# Substitutions in a minibinder against a Thermoprotei CRM domain-containing protein

The target was a CRM domain-containing protein from Thermoprotei.

Target sequence: MSSEKEFRRKLERRDVNRIMSTEKAVIRIGVKGLTEGLLNEIKRQLNARGVIKIRVLKSVREKITEEDLKEFLRKINARIISRRGYVYLVAKT

Starting binder sequence: SKEEIIKELEELIKIVEDIKKRKEFLKKAFKLLGKIPDPMHRLTLYLLYEKVRNNPTKENLKEVKKQLKALKKQIEASQ

The predicted pose of the binder on its target:
Amino acid sequence: MSSEKEFRRKLERRDVNRIMSTEKAVIRIGVKGLTEGLLNEIKRQLNARGVIKIRVLKSVREKITEEDLKEFLRKINARIISRRGYVYLVAKT
Amino acid sequence: SKEEIIKELEELIKIVEDIKKRKEFLKKAFKLLGKIPDPMHRLTLYLLYEKVRNNPTKENLKEVKKQLKALKKQIEASQ
């Protein structure tokens, strides 16, 4: 593995770690779940911000799996790039 | 500086759709990553850099251009 590739991975990991520890979530998923309105809001935020934090609230964490969220995000060509507990960092594919 | 970052983003926007300038884009984008202080903005540019490096289809380069413009707007509006 080239040293340039390792350097780029370190930079990405460092930024992800800072974001996950300091930034407030832009989107919170609560009892209403994975709705069309939520999908449209996520799409709008991604278009404006590029990368966003999404928190799945405790009240629904056992009802909404990571796989559920992946399939939901796929509808707008988005993907999970990092997860820490029930907080997800999301970007366009 | 903010003004310098914006000028460099404009240069990237101008060349991103020209596949013959892909190596030039990657070099310029990588240097710009070191100048951006905000981790969210820097991660955004990094992901765009990776898409151009790994999968530079015409459709992808058009999307990267749109996202570079959005990133520029965010930086212009930031303190």
């Amino acid at each position: 593995m080239s040293s340039e590739k390792e350097f780029r991975r370190k930079l990405e990991r460092r930024d992800v770690n800072r974001i996950m520890s300091t930034e407030k979530a832009v989107i919170r998923i609560g009892v209403k779940g994975l709705t069309e309105g939520l999908l449209n809001e996520i799409k709008r935020q991604l278009n404006a911000r590029g990368v966003i934090k999404i928190r799945v609230l405790k009240s629904v964490r056992e009802k909404i799996t990571e796989e559920d969220l992946k399939e939901f995000l796929r509808k707008i060509n988005a993907r999970i790039i990092s997860r820490r507990g029930y907080v997800y960092l999301v970007a366009k594919t | 500086s903010k003004e310098e970052i914006i000028k460099e983003l404009e240069e990237l926007i101008k060349i991103v759709e020209d596949i013959k300038k892909r190596k030039e884009f990657l070099k310029k984008a990588f240097k710009l990553l070191g100048k951006i202080p905000d981790p969210m903005h820097r991660l955004t540019l990094y992901l765009l850099y990776e898409k151009v490096r790994n999968n530079p289809t015409k459709e992808n380069l058009k999307e990267v251009k749109k996202q570079l413009k959005a990133l520029k707007k965010q930086i212009e509006a930031s303190q």

All structures and binding effects reported here were predicted by computation, and none was measured.

## Round 1: R42P

R42P, in binder helix 3, was predicted to be severely damaging. Arg42 had packed against target Leu11 and formed a salt bridge with target Asp15, while the proline variant could not be placed reliably on the target. Proline removes that charge and probably distorts the helix, and the two effects could not be separated. The starting design remained the parent.

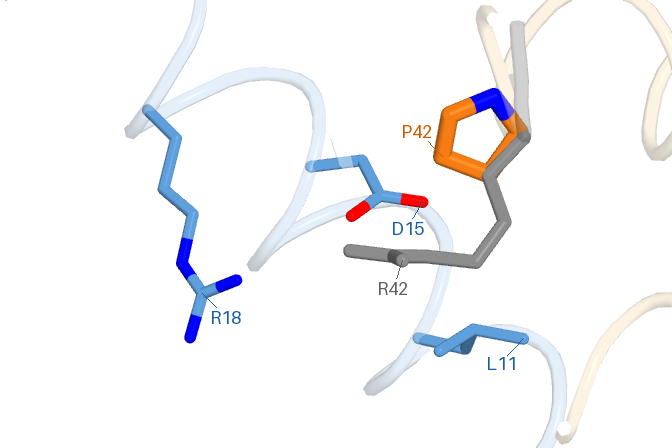
R42P laid onto the parent's pose, with the old side chain in gray, the new one in orange and target Leu11, Asp15 and Arg18 in blue. The close-ups each come from a single predicted structure, whose polar contacts are dashed; a bond that most other predictions lack is treated as absent in the text.

## Round 2: E63Q

E63Q, in binder helix 4, was predicted to be harmless. Glu63 had formed a salt bridge with target Lys92, which the neutral glutamine only grazed. The ion pair apparently contributed little, as is common where water competes for the charges. The parent was retained.

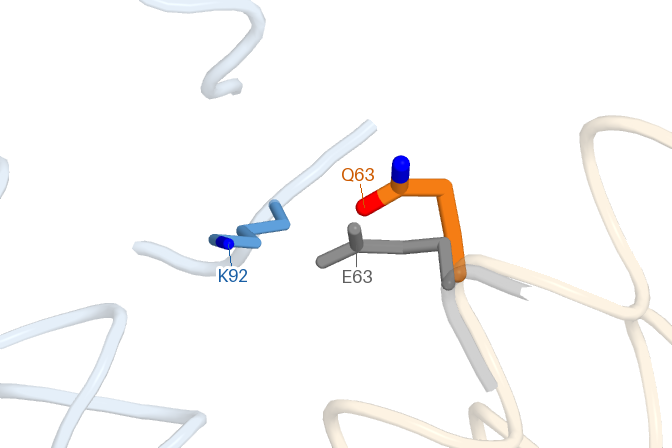
E63Q beside target Lys92.

## Round 3: P39S

Predicted affinity rose with P39S, at the start of binder helix 3. Pro39 had rested against target Asp15, Arg18 and Ile19. Serine stayed against Asp15 and Ile19 and donated a hydrogen bond to Asp15, which proline cannot do. That bond plausibly explained the gain, although nearby packing also shifted, with binder Leu33 and Tyr46 reaching target Phe7. This variant became the parent.

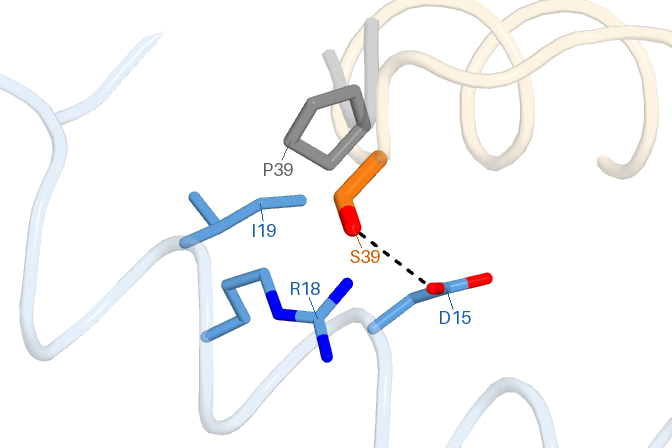
P39S with target Asp15, Arg18 and Ile19.

## Round 4: A70E

A70E, in binder helix 4, was computed to be unfavorable and was discarded. Ala70 had lain just within reach of target Asn47 and Ala48, and glutamate packed more fully against Ala48. The added contact may have been outweighed by the cost of fitting a larger, charged group there without a salt bridge.

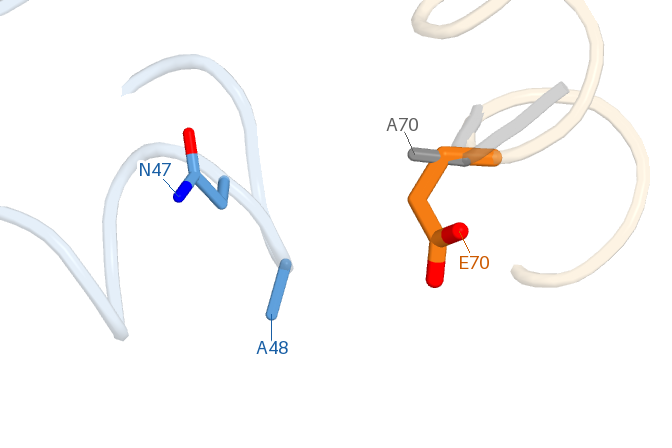
A70E near target Asn47 and Ala48.

## Round 5: A70M

With A70M at the same position, the binder was predicted to bind worse than the parent, which was kept. Like alanine, methionine only brushed target Asn47 and Ala48, so the contacts did not explain the loss. Since both a charged and a nonpolar replacement fared poorly, size was a likelier cause than charge.

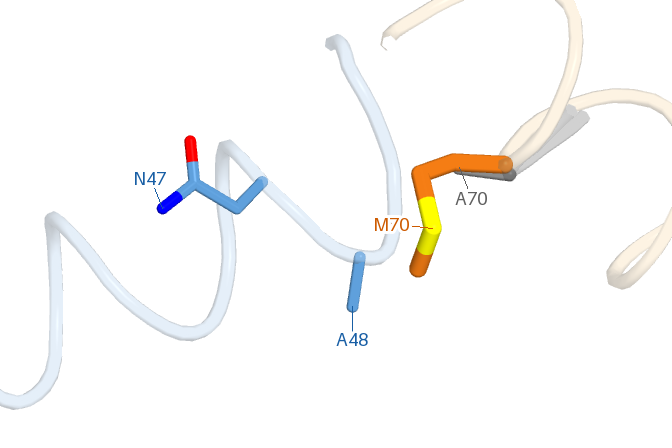
A70M near target Asn47 and Ala48.

## Round 6: E63P

E63P, in binder helix 4, was predicted to be tolerated but offered no gain and was not adopted. The salt bridge to target Lys92 disappeared, and proline made no lasting contact with the target. Together with E63Q, this suggested that the interface depended little on this side chain.

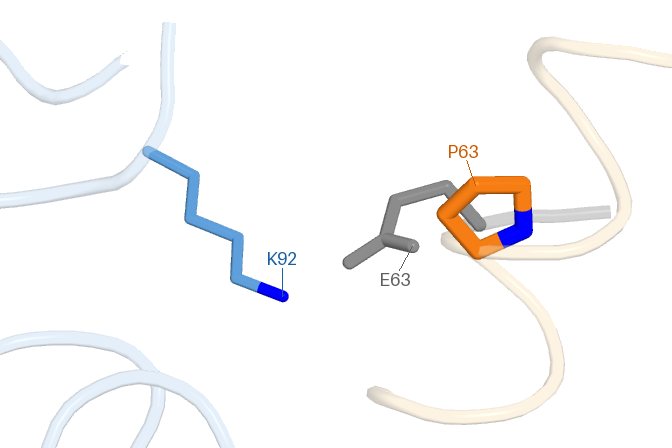
E63P beside target Lys92.

## Round 7: Y46F

Y46F, in binder helix 3, left predicted affinity essentially unchanged. Phenylalanine lay against target Phe7, Arg8 and Leu11 just as tyrosine had, implying that the hydroxyl group added little. The parent kept Tyr46.

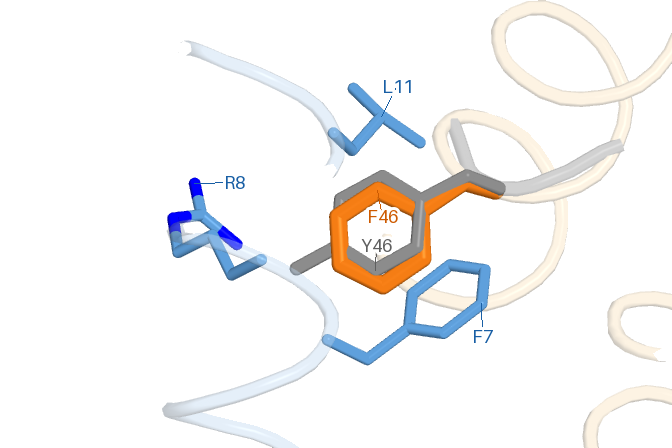
Y46F with target Phe7, Arg8 and Leu11.

## Round 8: L47A

Predicted affinity fell sharply with L47A, in binder helix 3, and the substitution was rejected. Leu47 had made only light contact with target Val51, Arg79, Ile81 and Ala91, yet no dependable binding arrangement emerged with alanine. Those contacts alone did not account for so large a loss. Leucine may have filled space over this mostly nonpolar patch or supported the binder's own fold.

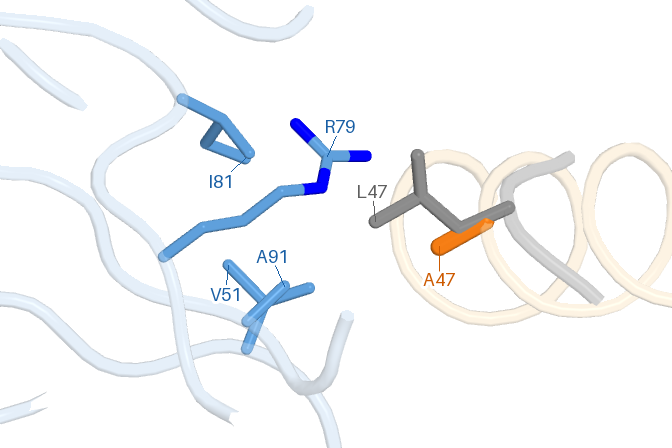
L47A with target Val51, Arg79, Ile81 and Ala91.

## Round 9: T44V

T44V, in binder helix 3, was predicted to be advantageous. Thr44 had only skimmed target Arg49, Gly50 and Val51, whereas valine packed against Gly50 and Val51. Valine has nearly the shape of threonine, with a methyl group in place of the hydroxyl, and probably suited this nonpolar stretch of loop better. The parent now carried P39S/T44V.

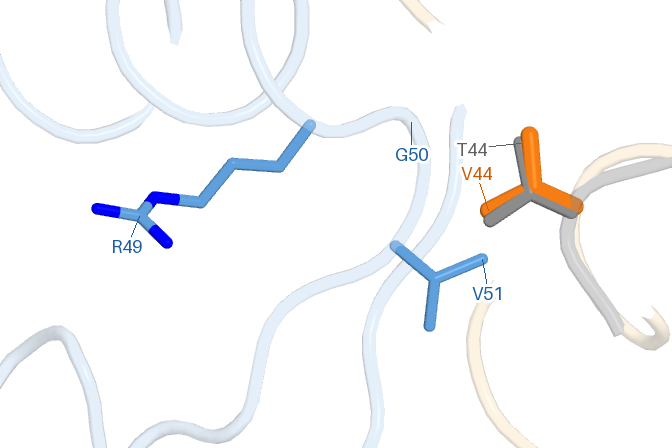
T44V with target Arg49, Gly50 and Val51.

## Round 10: L43P

L43P, in binder helix 3, was computed to be highly unfavorable and was dropped. Leu43 had sat among the hydrophobic target residues Leu11, Ile19 and Val51, and with proline the complex could not be modelled with confidence. Proline lacks both leucine's reach and the amide hydrogen that a helix needs, so it probably disrupted packing and backbone together.

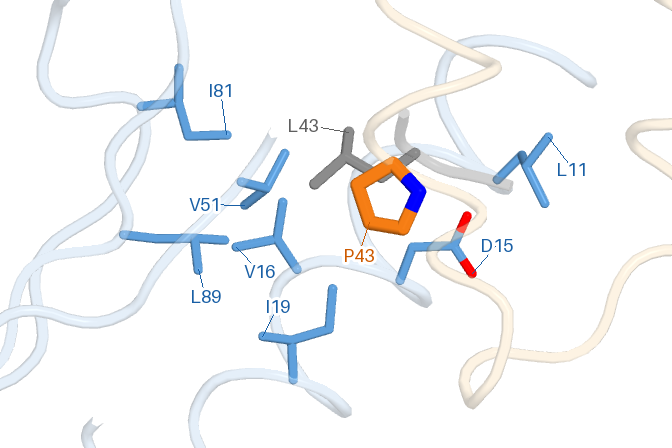
L43P with target Leu11, Asp15, Val16, Ile19, Val51, Ile81 and Leu89.

## Round 11: Q67D

Q67D, in binder helix 4, was predicted to be neutral, and the parent stood. Gln67 had made marginal contact with target Gly50 and Lys92, while aspartate formed a salt bridge with Lys92. Elsewhere, binder Glu50 paired with target Arg8, and binder Tyr49 lost a hydrogen bond to target Glu4. As at binder position 63, pairing with Lys92 appeared to be worth little.

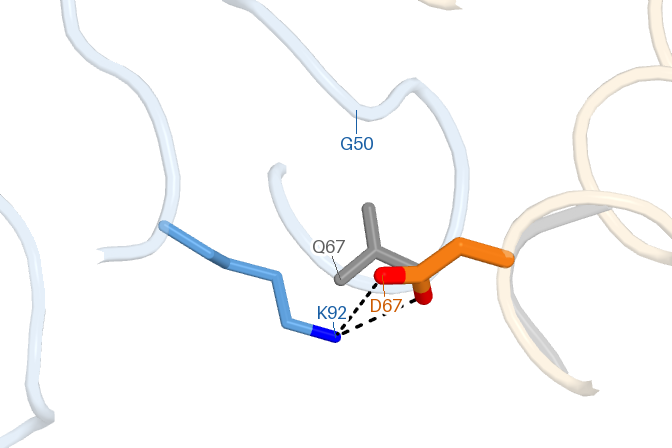
Q67D near target Gly50 and Lys92.

## Round 12: L33E

L33E, in binder helix 2, was predicted to be tolerated, without a gain that would carry it forward. Leucine's contact with target Phe7 was lost, and glutamate lay near the similarly charged target Asp15. New packing by helix 3, including binder Arg42 against target Asp15 and binder Leu43 against target Val16, may have compensated.

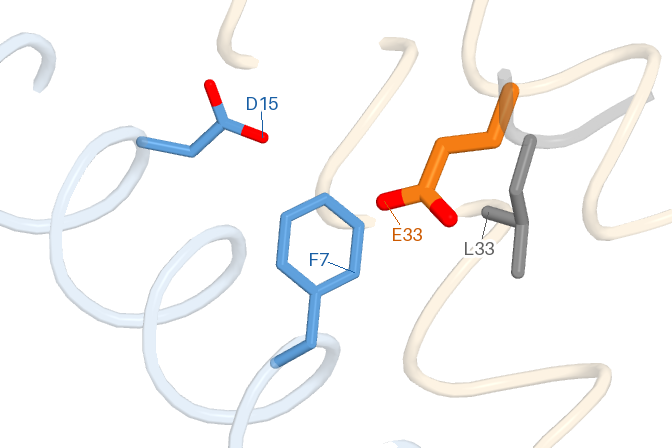
L33E with target Phe7 and Asp15.

## Round 13: M40W

M40W, early in binder helix 3, was predicted to be harmful and was set aside. Met40 had contacted target Ile19, Glu23 and Val51. Tryptophan kept these contacts, extended to target Ile52 and Lys53, and hydrogen-bonded to the Val51 backbone. The contacts therefore did not explain the decline, though the bulky, rigid ring may have strained the fit.

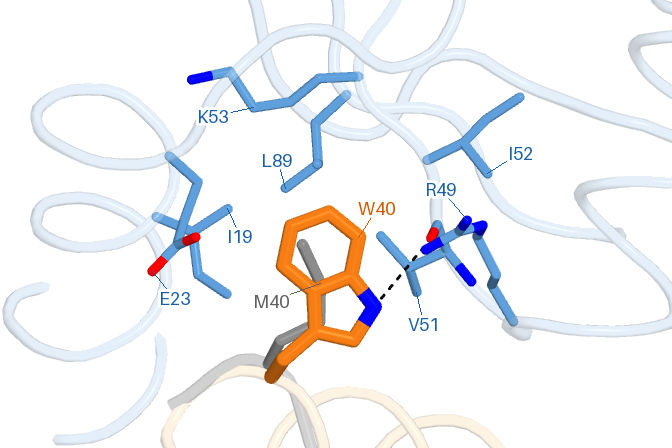
M40W with target Ile19, Glu23, Val51, Ile52 and Lys53 among the residues drawn.

## Round 14: M40L

Predicted affinity held steady with M40L at the same position. Leucine preserved the packing against target Ile19 and Val51 and gave up that against Glu23. A medium-sized nonpolar side chain covering the two hydrophobic residues thus seemed sufficient. Met40 remained in the parent.

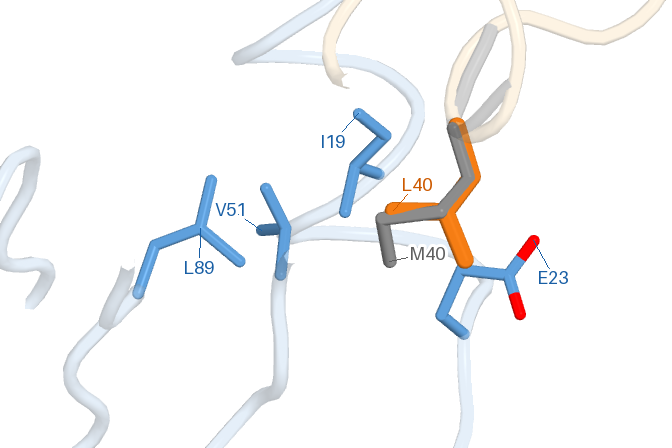
M40L with target Ile19, Glu23, Val51 and Leu89.

## Round 15: F30N

F30N, in binder helix 2, was predicted to be harmless but was not retained. Phe30 had packed against target Glu4 and Phe7, while asparagine hydrogen-bonded to target Arg8. Binder Leu33 and Tyr46 also lost contact with Phe7. As with L33E, covering this target ring appeared to be dispensable.

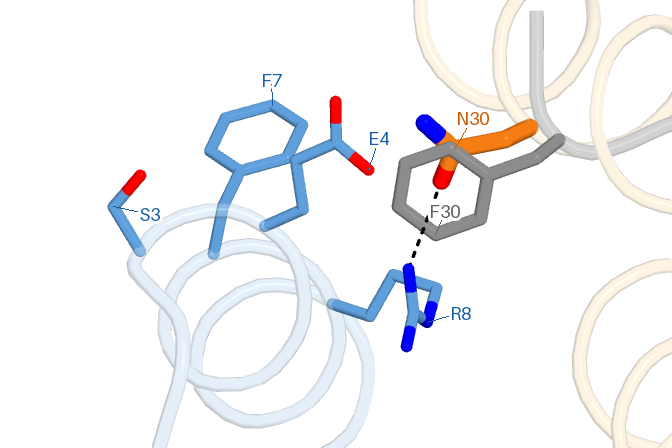
F30N with target Ser3, Glu4, Phe7 and Arg8.

## Round 16: V44K

V44K, in binder helix 3, lowered predicted affinity, so Val44 was kept. Lysine still touched target Val51 and hydrogen-bonded to the backbone of target Arg49. However, valine's packing against target Gly50 was lost, as was that of binder Leu43 against Val51. Both threonine and lysine trailed valine, which suggested that compact nonpolar packing mattered more here than polar bonds.

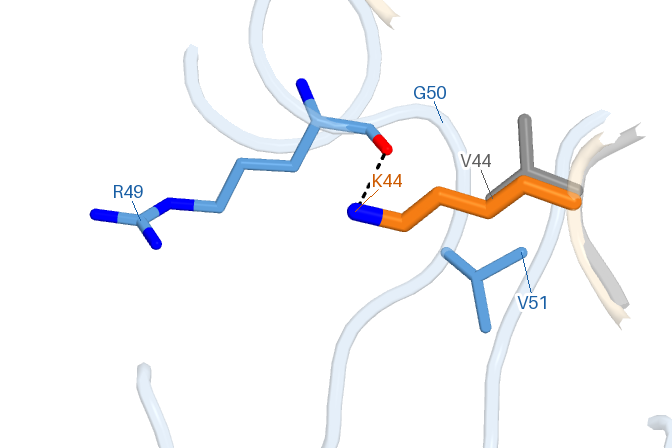
V44K with target Arg49, Gly50 and Val51.

## Round 17: Y46N

With Y46N, in helix 3, the binder was predicted to bind better. Tyrosine's packing against target Phe7, Arg8 and Leu11 gave way to a hydrogen bond from asparagine to the Arg8 backbone. Binder Phe30 and Leu33 also settled against Arg8, and binder Ser39 against target Arg18, although binder Arg53 lost a salt bridge with target Glu4. The short amide may have helped both through its own bond and by letting its neighbors repack. P39S/T44V/Y46N became the parent.

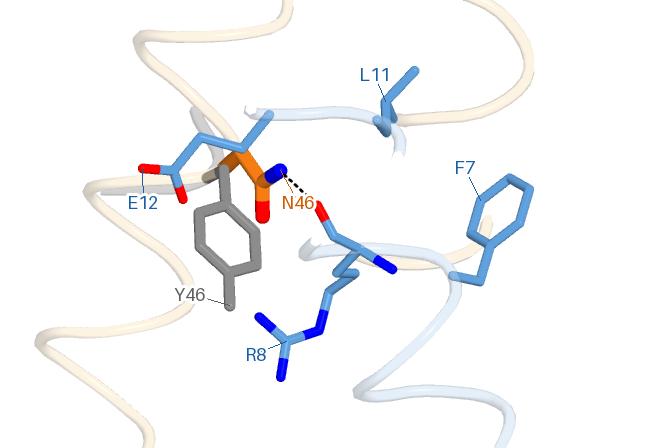
Y46N with target Phe7, Arg8, Leu11 and Glu12.

## Round 18: Q67A

Q67A, in binder helix 4, was computed to make no appreciable difference, and the parent was unchanged. Glutamine had scarcely reached target Gly50 and Lys92, and alanine made no consistent contact. Along with Q67D, this pointed to a peripheral position.

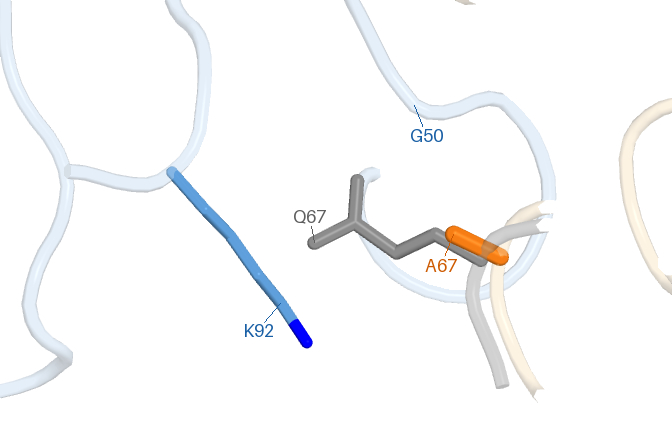
Q67A near target Gly50 and Lys92.

## Round 19: N46K

N46K, in binder helix 3, was predicted to be damaging and was not adopted. Lysine lay along target Arg8 and Glu12 and formed a salt bridge with Glu12, but the hydrogen bond to the Arg8 backbone was lost. An ion pair on a long, flexible side chain apparently did not make up for asparagine's close fit.

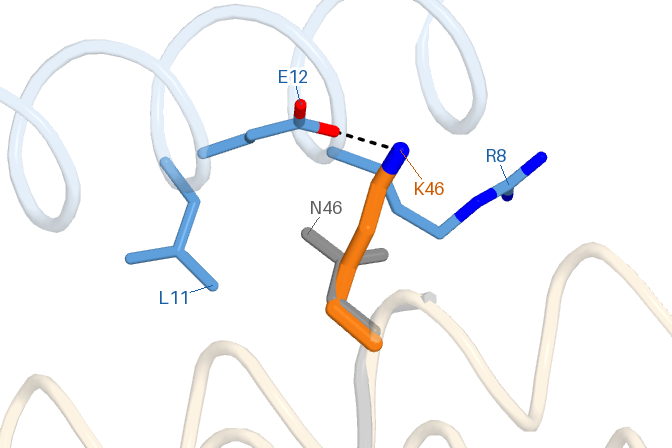
N46K with target Arg8, Leu11 and Glu12.

## Final design

The best design carried P39S/T44V/Y46N, all in helix 3. It was predicted to bind far better than the starting design, and its interface was modelled with confidence.

Final binder sequence: SKEEIIKELEELIKIVEDIKKRKEFLKKAFKLLGKIPDSMHRLVLNLLYEKVRNNPTKENLKEVKKQLKALKKQIEASQ

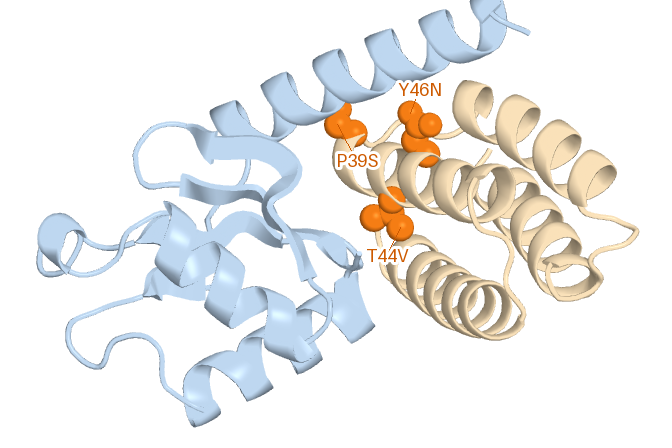
The final complex, with the target in pale blue, the binder in pale orange and the side chains changed by P39S/T44V/Y46N as orange spheres.

## What the target wants from a binder

The predictions favored an interface carried by binder helix 3, with an aliphatic center over target Val16, Ile19, Gly50 and Val51. On the binder, this meant methionine or leucine at position 40, leucine at 43 and valine at 44, with leucine retained at 47. On either side, short polar side chains were preferred: Ser39 bonded to target Asp15, and Asn46 to the backbone of target Arg8. Binder Arg42 kept its salt bridge with Asp15, although it and Leu43 were compared only with proline.

Binder positions 30, 33, 63 and 67 accepted the substitutions tried, and salt bridges to target Lys92 brought no evident predicted benefit. The predictions disfavored proline at 42 or 43, alanine at 47, tryptophan at 40, lysine at 44 or 46, and enlarging Ala70 to glutamate or methionine. Several of these added contacts, so the predictions favored matching each side chain's size and polarity to its site over simply touching more of the target.